User: The target is a thioredoxin-like fold domain-containing protein from unclassified Candidatus Omnitrophota.

Target sequence (residues take no prefix): MPIKTVEMICLPCNKCEGVEVKVREMIRNIEMINRIKILFEFKHTKTLQDITRYSLNPSQTPAILINGNVECAGKVDFILFKRRLEAIQKSC

Starting antibody Fv (heavy chain H:, light chain L:, each numbered sequentially): VH: EVQLVESGGGLVQPGGSLRLSCAASGFSLSYYDLHWVRQAPGKGLEWVASIELYDDDTYYADSVKGRFTISADTSKNTAYLQMNSLRAEDTAVYYCARLDFAALATAFAYWGQGTLVTVSS VL: DIQMTQSPSSLSASVGDRVTITCRASQSIYDDLAWYQQKPGKAPKLLIYSASKLASGVPSRFSGSRSGTDFTLTISSLQPEDFATYYCQQRVNTNLITFGQGTKVEIK

Structure prediction before any mutation:
Amino acid sequence: MPIKTVEMICLPCNKCEGVEVKVREMIRNIEMINRIKILFEFKHTKTLQDITRYSLNPSQTPAILINGNVECAGKVDFILFKRRLEAIQKSC
Amino acid sequence: EVQLVESGGGLVQPGGSLRLSCAASGFSLSYYDLHWVRQAPGKGLEWVASIELYDDDTYYADSVKGRFTISADTSKNTAYLQMNSLRAEDTAVYYCARLDFAALATAFAYWGQGTLVTVSS
Amino acid sequence: DIQMTQSPSSLSASVGDRVTITCRASQSIYDDLAWYQQKPGKAPKLLIYSASKLASGVPSRFSGSRSGTDFTLTISSLQPEDFATYYCQQRVNTNLITFGQGTKVEIK
Repeated sequence: MPIKTVEMICLPCNKCEGVEVKVREMIRNIEMINRIKILFEFKHTKTLQDITRYSLNPSQTPAILINGNVECAGKVDFILFKRRLEAIQKSC
Repeated sequence: EVQLVESGGGLVQPGGSLRLSCAASGFSLSYYDLHWVRQAPGKGLEWVASIELYDDDTYYADSVKGRFTISADTSKNTAYLQMNSLRAEDTAVYYCARLDFAALATAFAYWGQGTLVTVSS
Repeated sequence: DIQMTQSPSSLSASVGDRVTITCRASQSIYDDLAWYQQKPGKAPKLLIYSASKLASGVPSRFSGSRSGTDFTLTISSLQPEDFATYYCQQRVNTNLITFGQGTKVEIK
């Protein structure tokens, strides 16, 4: 399945804006190279209840979901994330 | 326009200390990583240190561990390399560099022009 | 540790020649390989990232390829401004960045 959506979920107490900037740049590259459009959504959740609807706990933010599936949770390793983006796109 | 400007290079005796600065403009340093890469005269490129500003994680080449410290002051949009216990083999032009996350987190698209450090008696 | 072995150390070529530079990784680095051009007295310039992807503003005569742990930079038709030293670089893990030792390209 090609990459269609990327969601980033963050609690207010986590400093996620640098992660968001990097993720957006990586998505732009994937869109350009593969000539696709990816819907990106950055969600600042405000409560613990807000994150449980994604089946996450507070230690798992920032979280990044690709096509609705959690791919990164907590500390983001951008090199592993890059490989996961490429692997998902290649399998389509 | 993204710019990186290194400063603080000079002549220093072995065992001495020196602090390099990398002033960034055209982007917020608080959102990006910063790296130091050096080049000894007539030699190749050697990675020295990295800082990830997301969580202030730092990484060092084995050749400088315990002697060099990378840091940043995001209020001044500036990164630093504190170099202690300097040796003759630390003589090099020191570049600061930034990754391009359009290059998927693996390649340096932005470089400063370098600052020369000479360690000599 | 990951060693990057670049060959040749230097070469001479004429304008219009096809030039090939090789970089070998001591273990798998996937496609996490970049190529840089450096002219005397200047900072390095990114040419290729992810083994084969052309960086912005880089002429199409530059290309990169991979076969296993062997990586190749090709200049399809050498131009006078391509006189420089070329470096490969890997970052397969966050905690280590390694450059090849460089290849000096001289105009014959």

Advisor: Every structure and binding outcome here is a prediction from a modeled interface, not a measurement.

User: The first variant combines H:Y31->L and H:F101->L. H:Y31 in CDR-H1 hydrogen-bonds to E17 and lies against E17, G18 and V21, while H:F101 in CDR-H3 rests on K22, E25, M26 and F78. What happens?

Advisor: Predicted affinity falls sharply, and no reliable bound structure emerges. Leucine may be a poor substitute for a broad aromatic ring at either site, but the two effects cannot be separated.

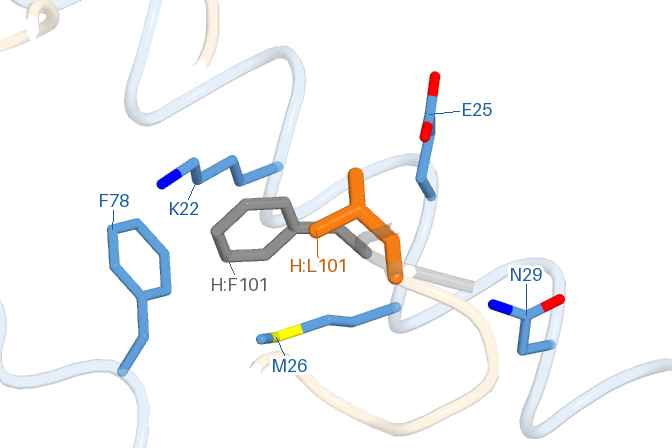
H:F101->L near K22, E25, M26, N29 and F78, with the old side chain gray, the new one orange and target residues blue. Each close-up shows one of several predicted models, with close polar atoms joined by dashes; the description keeps to bonds found in a majority of the models.

User: What about H:F101->R with L:Y30->K, replacing a CDR-L1 tyrosine that leans on R83?

Advisor: This is expected to hurt badly, and the binding arrangement is again uncertain. The new positive charges could be repelled by K22 and R83. The starting design remains the current lead.

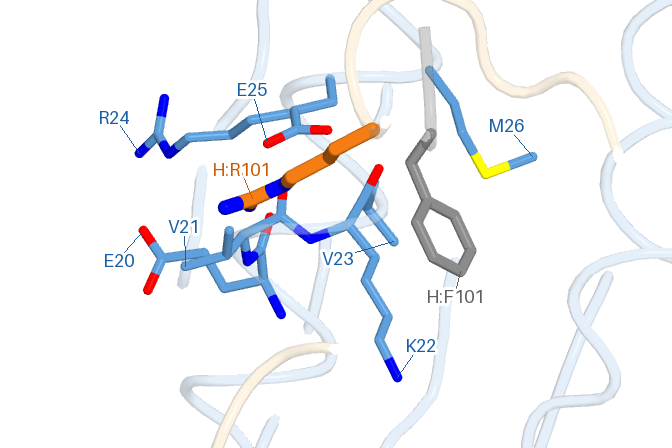
H:F101->R overlaid on the earlier design's pose, near target residues E20 through M26.

User: H:L104 in CDR-H3 contacts M26, N29 and K82. How does H:L104->G fare?

Advisor: Predicted affinity is about unchanged, so the leucine stays. Glycine only grazes K82, and H:T106 leaves that residue, but H:A105, H:T106 and L:T94 all gain contact with I79. That rearrangement may offset the missing side chain.

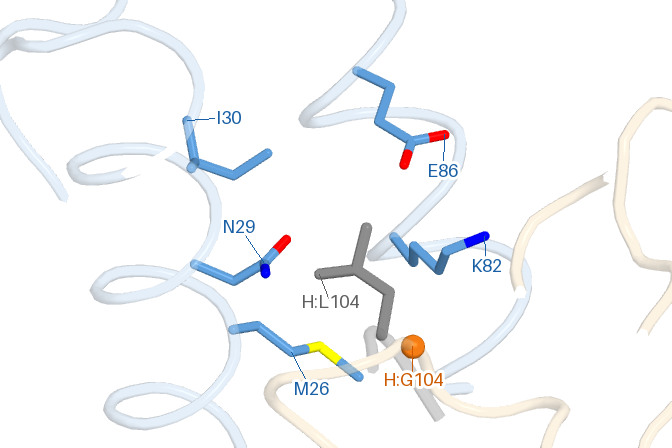
H:L104->G with M26, N29, I30, K82 and E86.

User: Next are H:F101->Y, at the ring against K22, E25, M26 and F78, and L:V92->I, in CDR-L3, where the backbone hydrogen-bonds to R83.

Advisor: The pair is expected to help and becomes the current lead. Both positions keep their contacts, while H:Y32 gains packing on K22 and H:Y31 loses its hydrogen bond to E17. Tyrosine plausibly suits a patch that mixes charged and nonpolar residues, though neither replacement can take sole credit.

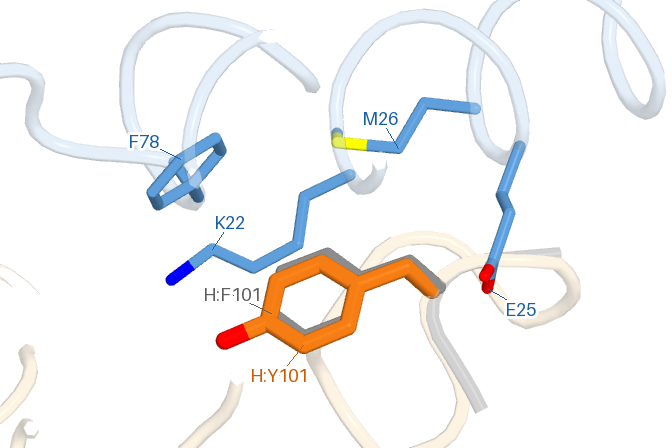
H:F101->Y with K22, E25, M26 and F78.

User: Now take H:S28->T, L:K53->R, L:I92->V and L:N95->D. L:K53 in CDR-L2 forms a salt bridge with E86, and the L:I92 backbone bonds to R83. H:S28 and L:N95 have no persistent target contact.

Advisor: Predicted affinity rises, and all four carry forward into the current lead. L:R53 lies against I33 in place of the E86 bridge, the restored L:V92 keeps the backbone bond, and H:T28 and L:D95 stay clear of the target. H:E52 switches its salt bridge from K75 to K22. These contacts do not pinpoint the source of the gain.

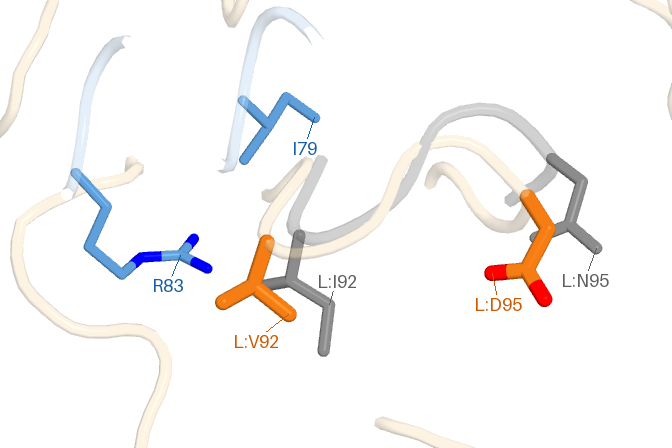
L:I92->V and L:N95->D with I79 and R83.

User: In the current lead, H:Y31 covers E17 and G18, and its backbone hydrogen-bonds to K22. What does H:Y31->T do?

Advisor: It is expected to hurt and is not kept. Threonine still touches E17 and G18, but the backbone bond disappears, as does H:Y32's packing on K22. A small, branched side chain probably covers this helix less well than a ring.

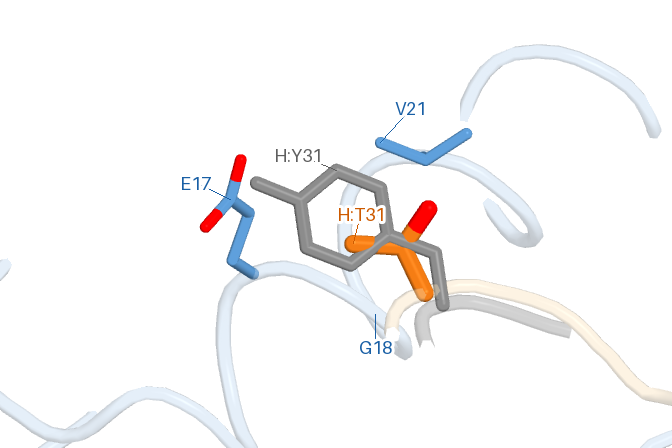
H:Y31->T with E17, G18 and V21.

User: And H:Y31->F, at the same spot over E17 and G18?

Advisor: Predicted affinity holds steady, and the tyrosine stays. Phenylalanine keeps both packing contacts and, like threonine, lacks the backbone bond to K22. This suggests that the ring matters more than that bond or the hydroxyl.

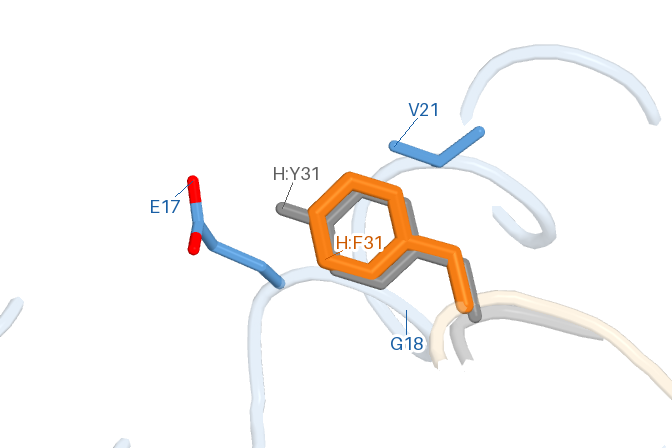
H:Y31->F with E17, G18 and V21.

User: L:S50 in CDR-L2 only brushes K82. What comes of L:S50->R?

Advisor: It is expected to make little difference, so the current lead stands. Arginine forms a salt bridge with E86 but also sits near the positive K82, and the effects may cancel. Added contacts from H:Y54 to V76 and F78, and from L:R53 to N29, bring no net gain.

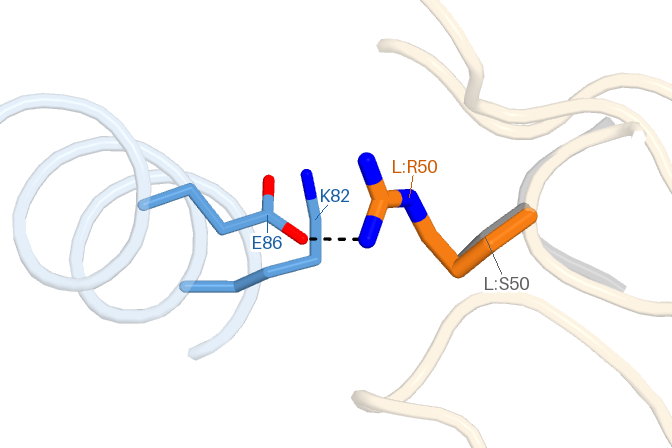
L:S50->R with K82 and E86.

User: What if L:Y30->D replaces the ring resting on R83?

Advisor: Predicted affinity stays level, and the replacement is not adopted. Aspartate makes a salt bridge with R83, which seems to be worth about as much as the packing it replaces.

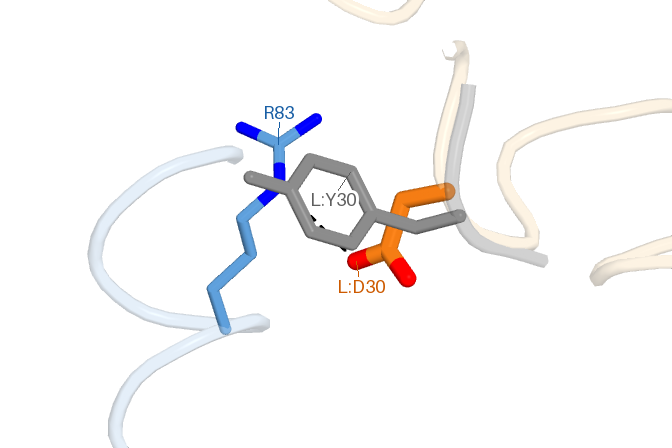
L:Y30->D with R83.

User: Back at the serine that skims K82, how does L:S50->I do?

Advisor: There is no clear change in predicted affinity, so serine remains. Isoleucine settles against K82, and L:R53 gains a hydrogen bond to N29 and a salt bridge with E86, but L:R91 loses contact with I79. The gains and the loss may balance.

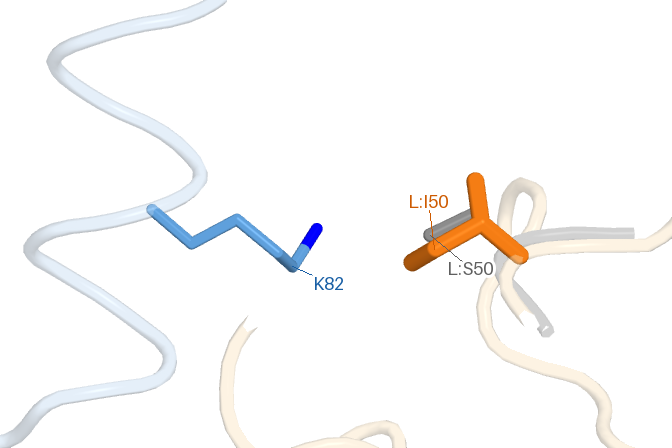
L:S50->I with K82.

User: L:N93 in CDR-L3 makes glancing contact with I79. What about L:N93->M?

Advisor: The expected effect is neutral, leaving the current lead in place. Methionine hardly reaches I79 either, so its greater hydrophobicity probably goes unused.

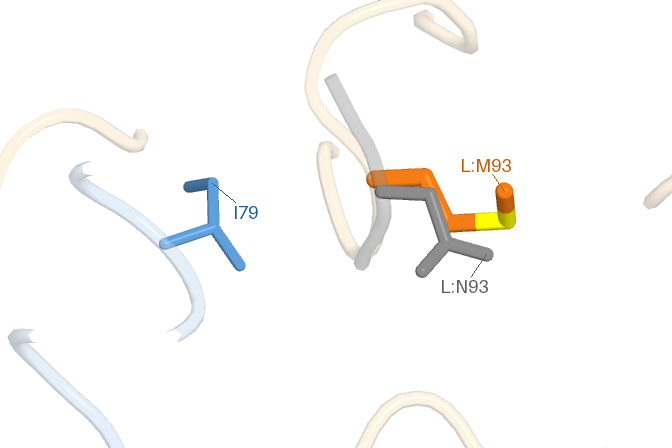
L:N93->M with I79.

User: This variant has H:Y32->M, H:L104->I, L:Y30->E and L:D31->Q. H:Y32 touches V21 and K22 and hydrogen-bonds to E25, and H:L104 meets M26, N29, I30 and K82. L:Y30 rests on R83, while L:D31 has no lasting contact.

Advisor: Predicted affinity falls steeply, and the set is dropped. H:M32 keeps the packing but loses the E25 bond, and H:I104 has no stable hold on the target. L:E30 lies on R83 without a salt bridge, and L:Q31 stays out of contact. The heavy-chain losses are plausible causes, but none is isolated.

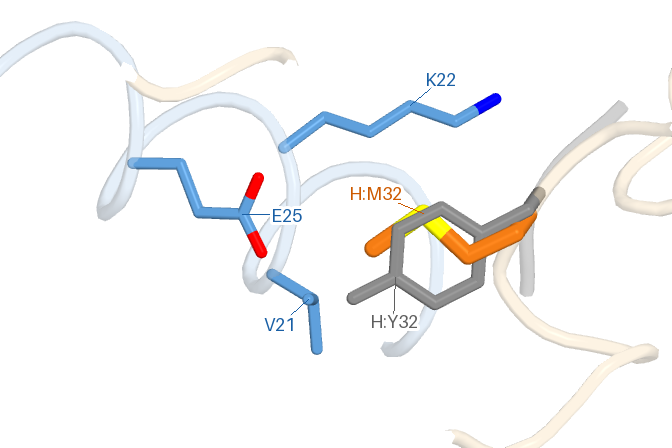
H:Y32->M with V21, K22 and E25.

User: H:D100 in CDR-H3 sits near the similarly charged E25, and H:Y101 spans K22, E25, M26 and F78. How do H:D100->Y and H:Y101->R fare together?

Advisor: They are expected to hurt a great deal and are discarded. H:Y100 removes the like-charge pairing but makes no consistent contact, and H:R101 retains only E25. H:Y31 and H:Y32 also lose their hold on K22. Losing the ring at H:101 may unsettle this whole patch, although H:Y100 could share the blame.

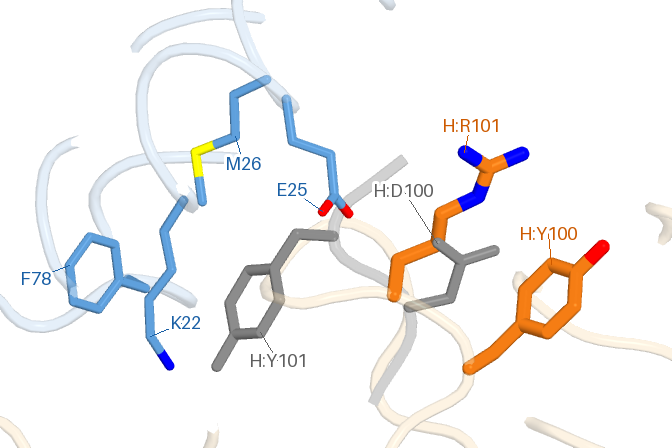
H:Y101->R and H:D100->Y with K22, E25, M26 and F78.

User: Consider H:Y32->R, H:Y54->A, H:Y59->S and H:Y101->T. H:Y32 contacts V21, K22 and E25, and H:Y101 covers K22, E25, M26 and F78. In CDR-H2, H:Y54 lies on V19 and H:Y59 grazes K75.

Advisor: Predicted affinity falls a long way, so the current lead holds. H:R32 forms a salt bridge with E25, H:A54 shifts to G18 and F78, and H:S59 loses touch. H:T101 keeps only E25 and adds a backbone bond to N29, while H:D55 loses its bridge to K75. The new polar contacts apparently cannot make up for four missing rings.

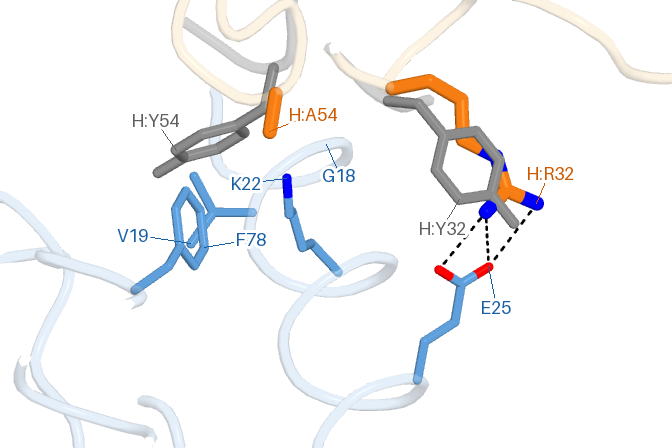
H:Y54->A and H:Y32->R with G18, V19, K22, E25 and F78, the old binder overlaid on the new pose.

User: What about H:L104->I with L:R91->L? The leucine contacts M26, N29, I30 and K82, and the arginine, in CDR-L3, lies against I79.

Advisor: The combination is expected to hurt severely and is not retained. H:I104 keeps N29 and K82 but loses M26 and I30, while L:L91 still meets I79. H:E52 moves from K22 to K75. The larger local change is at H:104, though this variant alone cannot assign the cause.

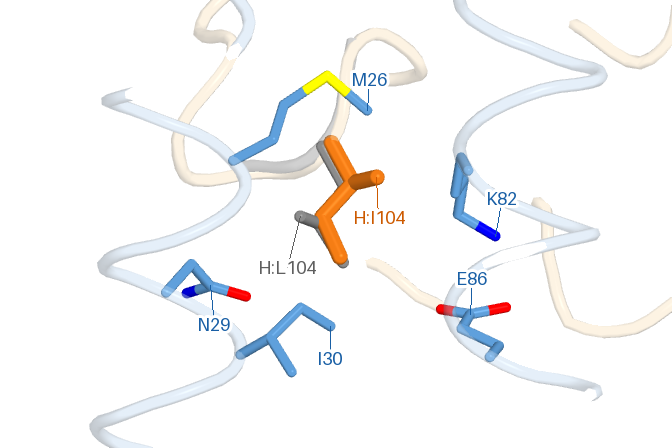
H:L104->I with M26, N29, I30, K82 and E86.

User: And L:R91->L by itself, at that contact with I79?

Advisor: Predicted affinity rises, making this the current lead. L:L91 keeps the I79 contact, H:E52 moves its salt bridge from K22 to K75, and H:Y54 gains packing and a backbone hydrogen bond with K15. Leucine probably suits the nonpolar I79 and removes a positive charge from a lysine-rich neighborhood.

The comparison also points to H:L104->I as the source of the previous loss. Since glycine is tolerated there, the likely trouble is isoleucine's branching next to the backbone, more than the lost contacts.

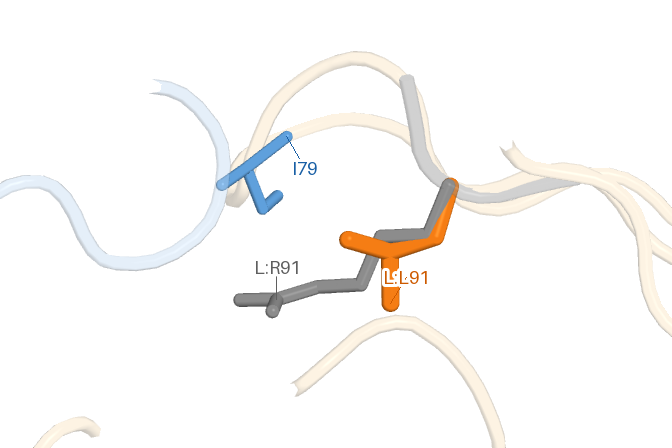
L:R91->L with I79.

User: H:D100 still sits close to the negative E25. What does H:D100->E do?

Advisor: It is expected to hurt greatly, so aspartate stays. Glutamate remains near E25, and H:Y54 trades its bond to K15 for one to the V76 backbone. The longer side chain may worsen the repulsion or disturb the loop, but the contacts do not clearly explain so large a loss.

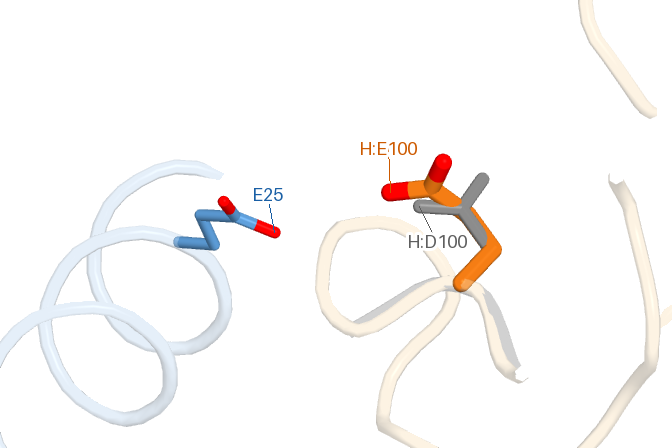
H:D100->E with E25.

User: Which design is best overall?

Advisor: It is the one carrying H:S28->T, H:F101->Y, L:K53->R, L:R91->L and L:N95->D. Its predicted affinity is far above that of the start, and its interface is modeled with confidence.

Final sequence: VH: EVQLVESGGGLVQPGGSLRLSCAASGFTLSYYDLHWVRQAPGKGLEWVASIELYDDDTYYADSVKGRFTISADTSKNTAYLQMNSLRAEDTAVYYCARLDYAALATAFAYWGQGTLVTVSS VL: DIQMTQSPSSLSASVGDRVTITCRASQSIYDDLAWYQQKPGKAPKLLIYSASRLASGVPSRFSGSRSGTDFTLTISSLQPEDFATYYCQQLVNTDLITFGQGTKVEIK

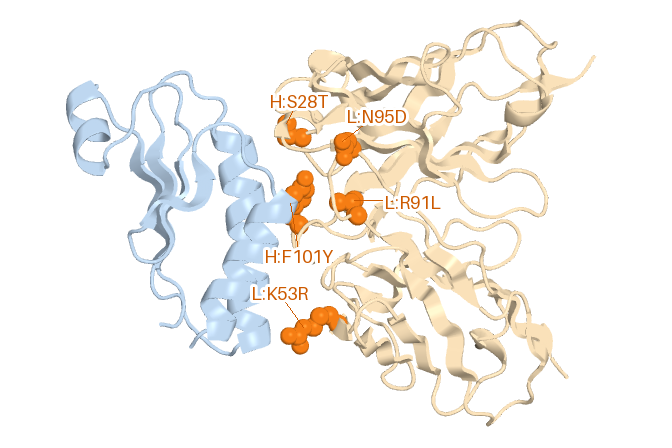
The whole final complex, with the target pale blue, the binder pale orange and side chains that differ from the start as orange spheres.

User: What does this target want from a binder?

Advisor: The predictions favor aromatic rings along the helix running from E17 to N29. H:101 takes tyrosine or phenylalanine over K22, E25, M26 and F78, and every variant without a ring there fares much worse, though always with other replacements present. Either ring serves at H:31, over E17 and G18. H:Y32 supplies a hydrogen bond to E25, and H:Y54 covers K15 and V19.

The modeled interface meets the target's positive charges with acids: H:E52, H:D55 and H:D57 around K75, and L:D32 against K82 and R83. L:30 accepts tyrosine or aspartate beside R83, and leucine is favored over arginine at L:91 beside I79. H:L104 packs across M26, N29, I30 and K82, though glycine does about as well.

The predictions argue against isoleucine at H:104, glutamate at H:100, threonine at H:31 and removing several rings at once. They also give little reason to enlarge L:50 or L:93, or to expect that an extra salt bridge alone will strengthen binding.